The target was a cupin domain-containing protein from Corynebacterium, possibly a single domain of it.

Target sequence: MDTNSPDTFGAPQRSAGTFTLFDAASAAPEPRPERPAPSAARYLEGDGANLILFTFAPGQRLLEHKAAHPITLQCIEGELLLQCQGETHLLRPGMVAHLTELLPHAVTCEESSSGAKLLLTMLTGERHQ

Starting minibinder sequence: GKEWLVVYKNRVILITDEGKYDFDYKIDVDENDNLDIELEAKPGSKASEEIIEKVKKFLKNWGGDTLELLLSSDYFPEEEQ

Co-folded model of the target and the binder:
């Protein structure tokens, strides 16, 4: 069986020595309310970090999983529930969660909400010298 | 009971009240967002068709484009954890 890797999916191009500015709320993908999970778009794959935006319709979830890198999670619009280490935390705009690599977590947009947008920053730590 | 899928770059483990079911996996997403999932049980594993279907359902719940995005971003860890 062939592997799942960046090379098998046409590895994203990397940049160095550039400046990027974006409005995360505007860059977030259109919601796809017909499925159980939020829509996702990668805004930046860059020097030391990857920036990924999720748009949640009410009731959508990122089911419990682990990330290979430390991450930050920031709700940029609406509100979300972060499940981690047996506890549930409310993420509102302005709050930042930081998780070390391999820490199990899940993110839920409640059915009663109007939806939410999440910025996930992967802290890859790559440096160009 | 609680059932959940541990997702690695090339491996998934379905955890159930009755046991753990370990698979190598490969996805392919075409230009129409159709998700094709290949699962290969580890040697000695006796996963039923019901278990295989549960694993595929958990993967499909992520969405094919989202899985491809996360995999191409090196988001999921190697199959050590």
């Amino acid at each position: 069986m062939d592997t799942n890797s960046p090379d098998t999916f046409g590895a994203p191009q990397r940049s160095a020595g550039t400046f990027t500015l974006f409005d995360a709320a505007s860059a977030a993908p259109e919601p796809r309310p017909e499925r159980p999970a939020p829509s996702a778009a990668r805004y930046l794959e860059g020097d030391g970090a990857n920036l990924i935006l999720f748009t949640f319709a009410p009731g959508q979830r990122l089911l419990e999983h682990k990330a290979a890198h430390p991450i930050t999670l920031q709700c940029i619009e609406g509100e979300l529930l972060l499940q981690c280490q047996g506890e549930t935390h409310l993420l509102r705009p302005g709050m930042v969660a930081h998780l070390t690599e391999l820490l199990p977590h899940a993110v839920t947009c409640e059915e009663s909400s109007s939806g939410a947008k999440l910025l996930l920053t992967m802290l890859t730590g790559e440096r160009h010298q | 009971g609680k059932e959940w899928l541990v997702v690695y770059k090339n491996r998934v483990i379905l955890i159930t009240d009755e046991g753990k079911y370990d698979f190598d996996y490969k996805i392919d997403v075409d230009e129409n967002d159709n998700l094709d999932i290949e699962l290969e049980a580890k040697p000695g594993s006796k996963a039923s068709e019901e278990i295989i279907e549960k694993v595929k359902k958990f993967l499909k719940n992520w969405g094919g484009d989202t899985l491809e995005l996360l995999l191409s971003s090196d988001y999921f860890p190697e199959e050590e954890q």

All structures and binding outcomes described here came from computation, not from experiment.

The first design carried G63A in the loop between the binder's two helices, where the glycine had only grazed target R35. Predicted binding was weaker, and the starting sequence remained the baseline. The variant could not be placed reliably on the target. The loop may have needed a backbone shape open to glycine, or lacked room for a methyl group.

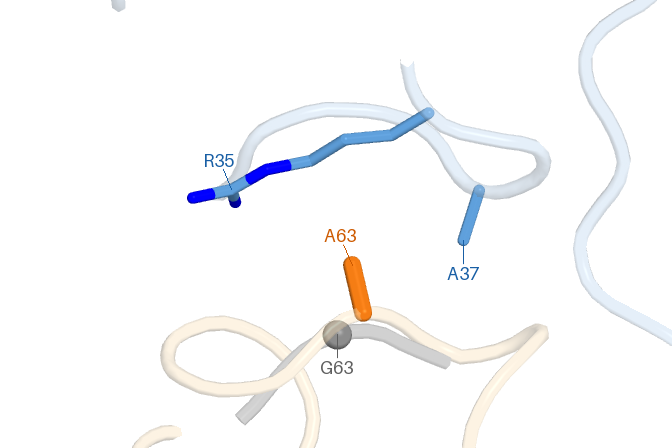
Binder G63A near target R35 and A37, with the old side chain in gray, the new one in orange and target residues in blue. Each close-up shows one of several predicted models, with close polar atoms joined by dashes; the text counts only contacts that most of the models share.

N61F changed a residue of the binder's first helix that had rested against target P36 and formed a backbone-to-backbone hydrogen bond with A37. Predicted affinity rose, and this design became the baseline. The phenylalanine lay against target P36, A37, R61 and L63. A large nonpolar side chain probably covered this mostly hydrophobic patch better than a small amide had.

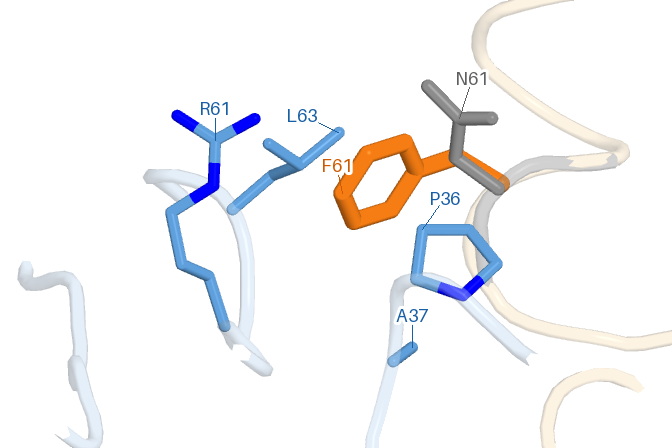
Binder N61F with target P36, A37, R61 and L63.

Binder S73, in the second helix, had hydrogen-bonded to target R42 and, through its backbone, to N50. The substitution S73E was predicted to be highly damaging and was dropped. The glutamate formed a salt bridge with R42, touched I52 and hydrogen-bonded to N50, but it also lay close to negatively charged target E45. Binder L69 lost its backbone hydrogen bond to R42, and F61 lost contact with target A37. Repulsion and extra bulk may have outweighed the salt bridge.

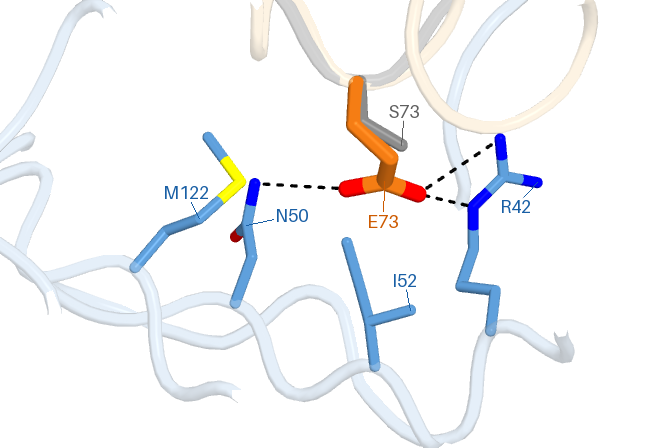
Binder S73E with target R42, N50, I52 and M122.

Y75S shortened a residue in the loop after the binder's second helix. The tyrosine had contacted target H65, A67, L120 and M122, hydrogen-bonded to H65 and H105, and made a backbone hydrogen bond with A68. Predicted affinity fell steeply, so the tyrosine stayed. No dependable binding arrangement emerged. Serine kept a hydroxyl, but presumably could neither fill the hydrophobic space nor reach the histidines.

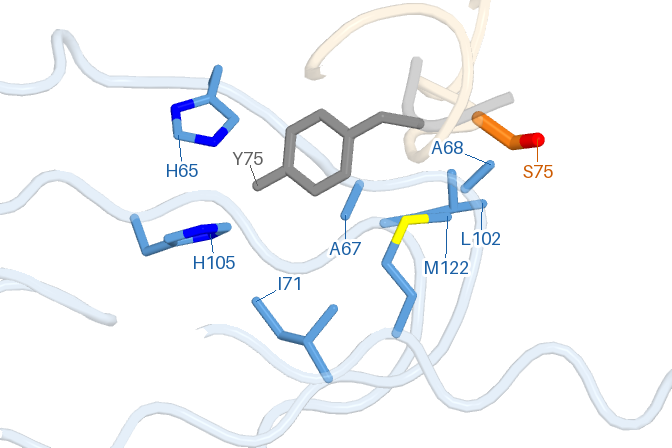
Binder Y75S, overlaid on the earlier design's pose, with target H65, A67, A68, I71, L102, H105 and M122.

F58Y and K60E were made together in the binder's first helix, where F58 had lightly brushed target L63 and K60 had no persistent partner on the target. The pair was predicted to be advantageous and entered the baseline. Y58 still only brushed L63, and E60 made no lasting contact. The contacts did not explain the gain, and neither substitution could be credited alone.

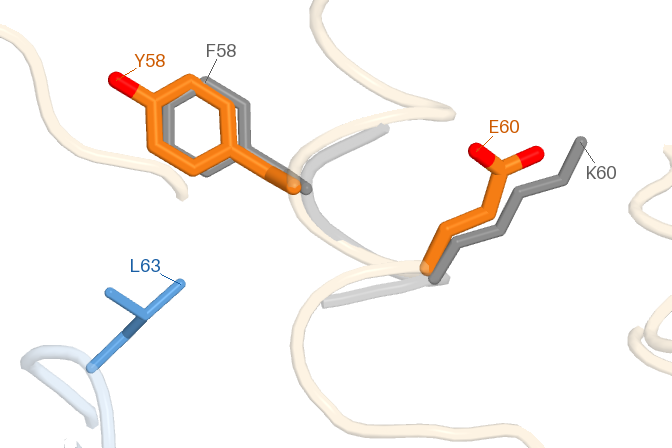
Binder F58Y and K60E, with target L63.

Another design combined L5F, in the binder's first strand, with F61L. L5 had been in marginal contact with target E64, while F61 had covered target P36, A37, R61 and L63. The combination was predicted to be tolerated, with no clear change, and the baseline was kept. F5 had no consistent target contact, and L61 retained only P36 and L63. Elsewhere, binder W62 gained contact with target L63 and binder L70 with target F54, while binder L69 lost its hydrogen bond to target R42. Leucine may have been hydrophobic enough for the patch, although the two substitutions could have offset each other.

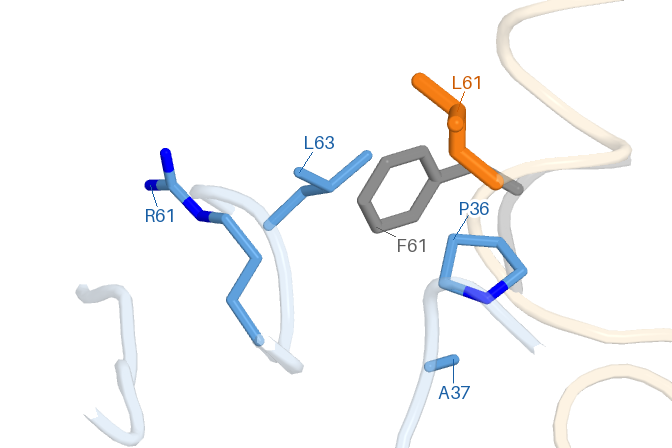
Binder F61L with target P36, A37, R61 and L63.

G63Q was paired with F76E, replacing the binder glycine beside target R35 and a loop phenylalanine that had leaned on target H65. Predicted binding was much weaker, and neither substitution was retained. The modelled complex was too uncertain to read contacts from. The result fitted the earlier preference for glycine at binder position 63, but exchanging an aromatic ring for a charge at position 76 could also have been responsible.

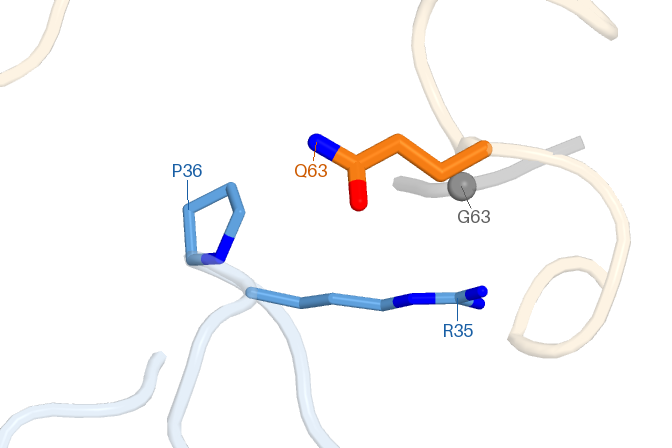
Binder G63Q with target R35 and P36.

V6R and L69T altered the binder's first strand and second helix, respectively. V6 had skimmed target K66, whereas L69 had sat against target A40, A41, R42 and I52, with a backbone hydrogen bond to R42. Together they were predicted to be very harmful and were discarded. R6 found no stable partner. T69 still touched A40 through R42 and hydrogen-bonded to the A40 backbone, but no longer reached I52, and binder S73 lost its hydrogen bond to R42. Poorer hydrophobic packing was a plausible cause, though the arginine's share was unknown.

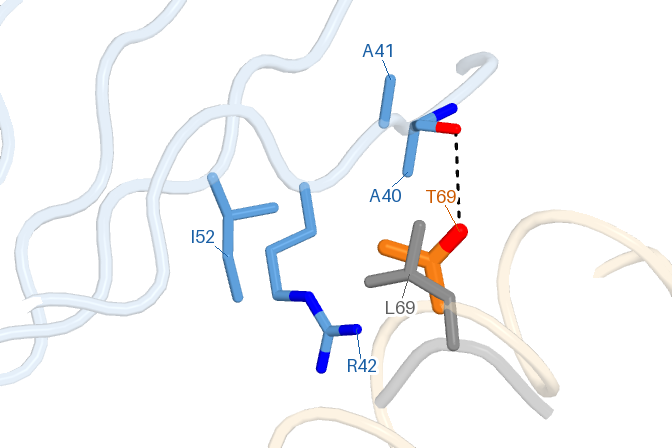
Binder L69T with target A40, A41, R42 and I52.

V55A trimmed a residue of the binder's first helix that had made no sustained contact with the target. Predicted binding was stronger, and the substitution joined the baseline. The alanine did not engage the target either, but binder W4 gained contact with target H65 and binder Y8 gained a hydrogen bond to target K66. The effect was probably indirect. Alanine suits helices better than valine does, and its smaller size may have let the first strand settle against the target.

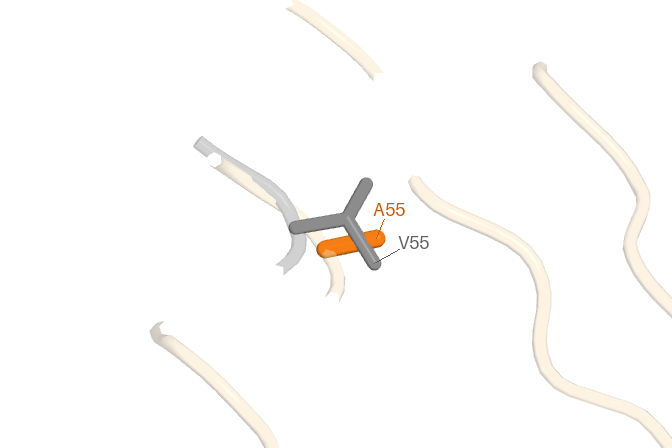
Binder V55A, with no target residue near enough to be drawn.

L39K, in the binder's fourth strand, was combined with T66A in its second helix. L39 had no regular target contact, and T66 had rested on target A40. Predicted affinity fell sharply, leaving the baseline unchanged. The variant had no well-defined position on the target. A lysine might have disturbed the binder's own hydrophobic packing, or alanine might have weakened the contact at A40, but the two effects could not be separated.

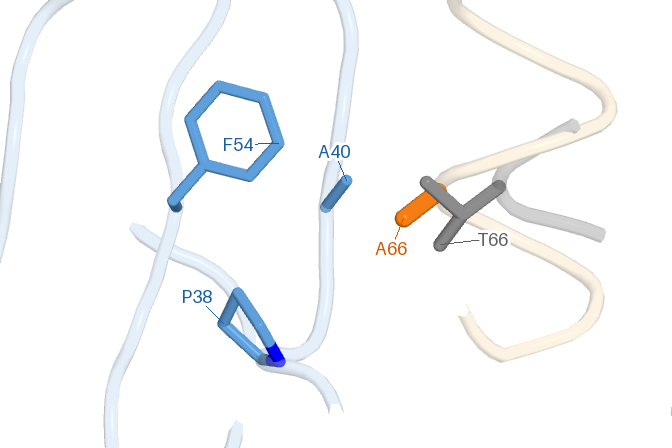
Binder T66A with target P38, A40 and F54.

Binder D74, the loop residue just before Y75, had made only glancing contacts with target A68, H69 and M122. D74A was predicted to be severely damaging and was not kept. No trustworthy complex was obtained, a larger effect than such faint contacts would explain. The aspartate may have helped shape the loop that presented Y75.

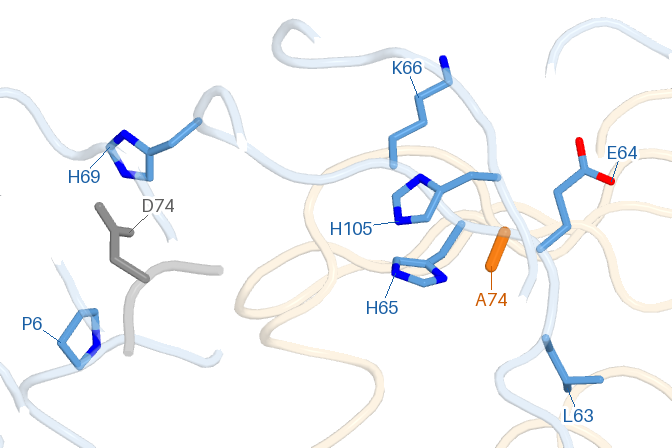
Binder D74A, overlaid on the earlier design's pose, with target P6, L63, E64, H65, K66, H69 and H105.

W62M replaced the tryptophan in the binder's first helix that had lain against target L62 and H65. Predicted binding became far weaker, and the tryptophan was retained. The variant's placement on the target was unresolved. Methionine was also hydrophobic, which suggested that the site needed the breadth and rigidity of the indole ring.

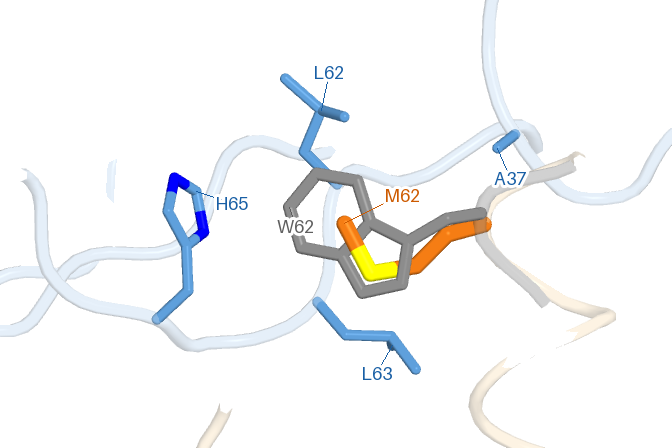
Binder W62M with target A37, L62, L63 and H65.

F76L changed, on its own, the binder phenylalanine that had contacted target H65. This substitution was predicted to be very harmful and was set aside. The leucine left H65 and only grazed target K66 and A68, while binder W4 lost its contacts with target E64, H65 and K66. New hydrogen bonds from binder D74 to target H69 and from binder Y75 to target H105 did not compensate. The aromatic ring probably fitted the histidine better and may have helped position W4.

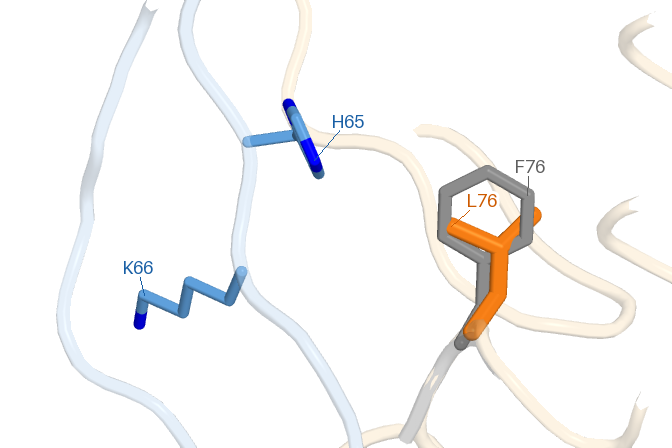
Binder F76L with target H65 and K66.

L69V and S73E were then combined in the binder's second helix. L69 had contacted target A40 through R42 and I52, and S73 had hydrogen-bonded to target R42 and N50. Predicted affinity fell a long way, and the baseline stood. V69 lost both I52 and the backbone hydrogen bond to R42. E73 touched R42, E45 and I52 and hydrogen-bonded to N50, but lay near the like charge of E45 without forming a salt bridge. The glutamate alone had already been unfavorable, so the valine's contribution could not be judged from this design.

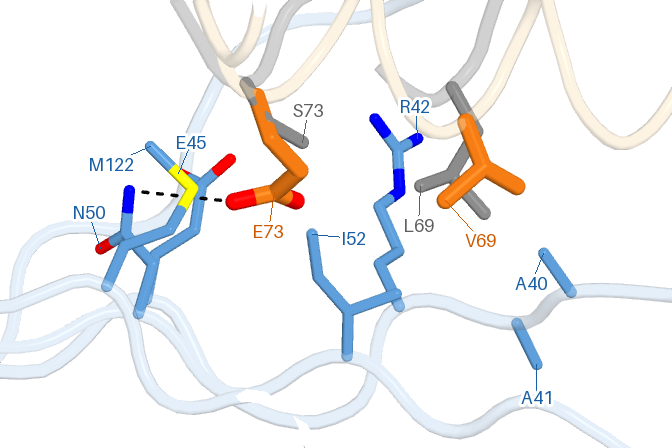
Binder S73E and L69V with target A40, A41, R42, E45, N50, I52 and M122.

A separate design carried only L69V, at the binder leucine that had spanned target A40, A41, R42 and I52. Predicted binding was far weaker, so the leucine remained. The valine touched the first three but lost I52 and the backbone hydrogen bond to R42, and binder W4 came away from target E64 through K66. Like threonine, valine is shorter than leucine and branches at the beta carbon. Both probably lacked the reach for I52 and sat less comfortably in the helix.

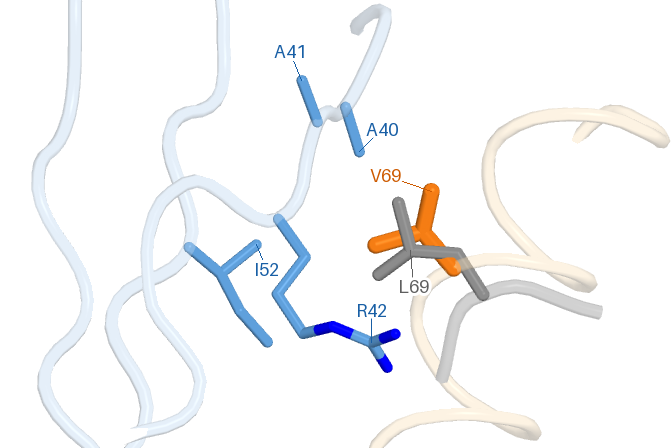
Binder L69V with target A40, A41, R42 and I52.

S73E was also tested alone on the updated baseline, again replacing the binder serine that had hydrogen-bonded to target R42 and N50. It was predicted to be strongly damaging and was not adopted. The salt bridge with R42 reappeared, as did the approach to target E45. Binder W4 lost contact with target H65, and binder V6 and Y8 lost target K66. The repeat supported the inference that this site suited a small, neutral hydrogen-bonding group better than a long acidic one.

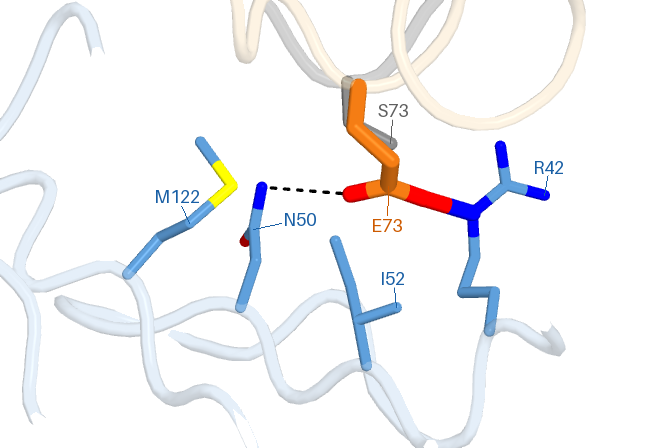
Binder S73E with target R42, N50, I52 and M122.

I27V removed a methyl group from the binder's third strand. I27 had touched target N4 and F9 in the starting design, but had no steady partner in the baseline. Predicted affinity fell, and the isoleucine was kept. The valine also stayed clear of the target. Binder V6 and Y8 lost their contacts with target K66, although binder D74 gained a hydrogen bond to target H69. Altered packing within the binder may have shifted its first strand.

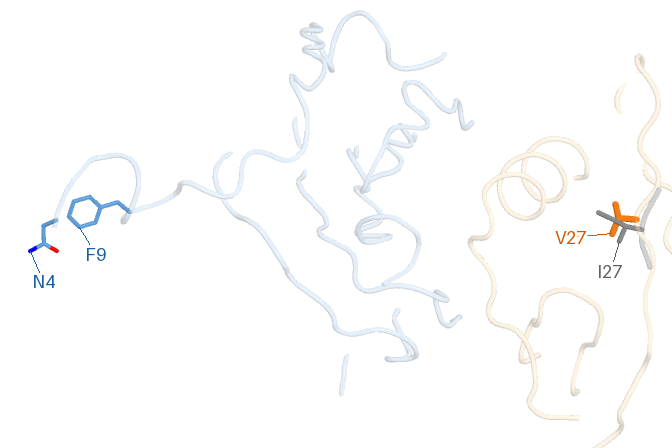
Binder I27V with target N4 and F9.

Binder P77, in the same loop as Y75, had nestled against target K66, A67, A68 and L102. P77I was predicted to be extremely harmful and was not carried forward. The variant could not be positioned with any certainty. Isoleucine preserved the nonpolar character, so proline's compact ring or its restraint on the backbone was probably what mattered.

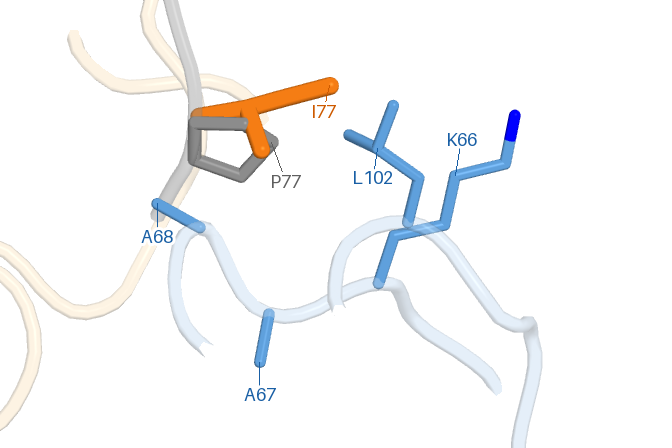
Binder P77I with target K66, A67, A68 and L102.

The best design overall carried V55A, F58Y, K60E and N61F. Its predicted binding was much stronger than that of the starting design, and its interface was modelled with confidence.

Final minibinder sequence: GKEWLVVYKNRVILITDEGKYDFDYKIDVDENDNLDIELEAKPGSKASEEIIEKAKKYLEFWGGDTLELLLSSDYFPEEEQ

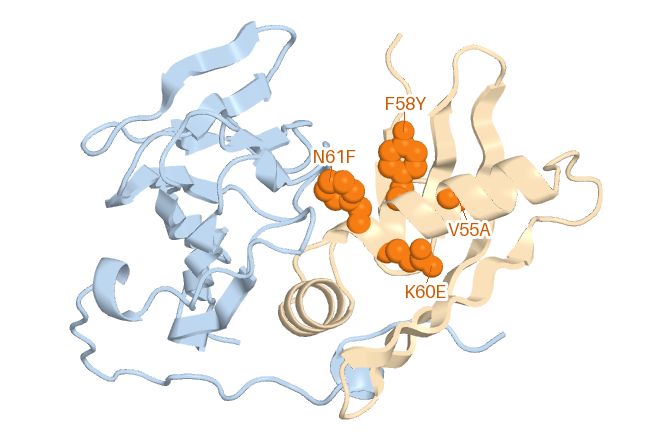
The final complex, with the target in pale blue, the binder in pale orange and side chains that differ from the start as orange spheres.

The predictions favored a binder that surrounded target H65 with aromatic side chains. Binder W62 lay against H65 and L62, F76 against H65, and Y75 reached from H65 to L120 and M122 while also making hydrogen bonds. Binder P77 covered target K66 through A68 and L102, and binder W4, V6 and Y8 added contacts around target K66. Nearby, target P36 and L63 suited a sizeable hydrophobic residue at binder position 61, with phenylalanine preferred to asparagine and leucine apparently tolerated.

Along the binder's second helix, the predictions favored leucine at position 69, long enough to reach target I52, and serine at 73, hydrogen-bonding to target R42 and N50. Binder D65 formed salt bridges with target R32 and R35, and binder S72 hydrogen-bonded to R42, though neither was varied. Binder G63, D74 and I27 were best left in place despite little direct contact, and alanine was preferred to valine at 55. The predictions argued against glutamate at 73 near target E45, short branched side chains at 69, the loss of the aromatic rings at 62, 75 or 76, and replacing the proline at 77.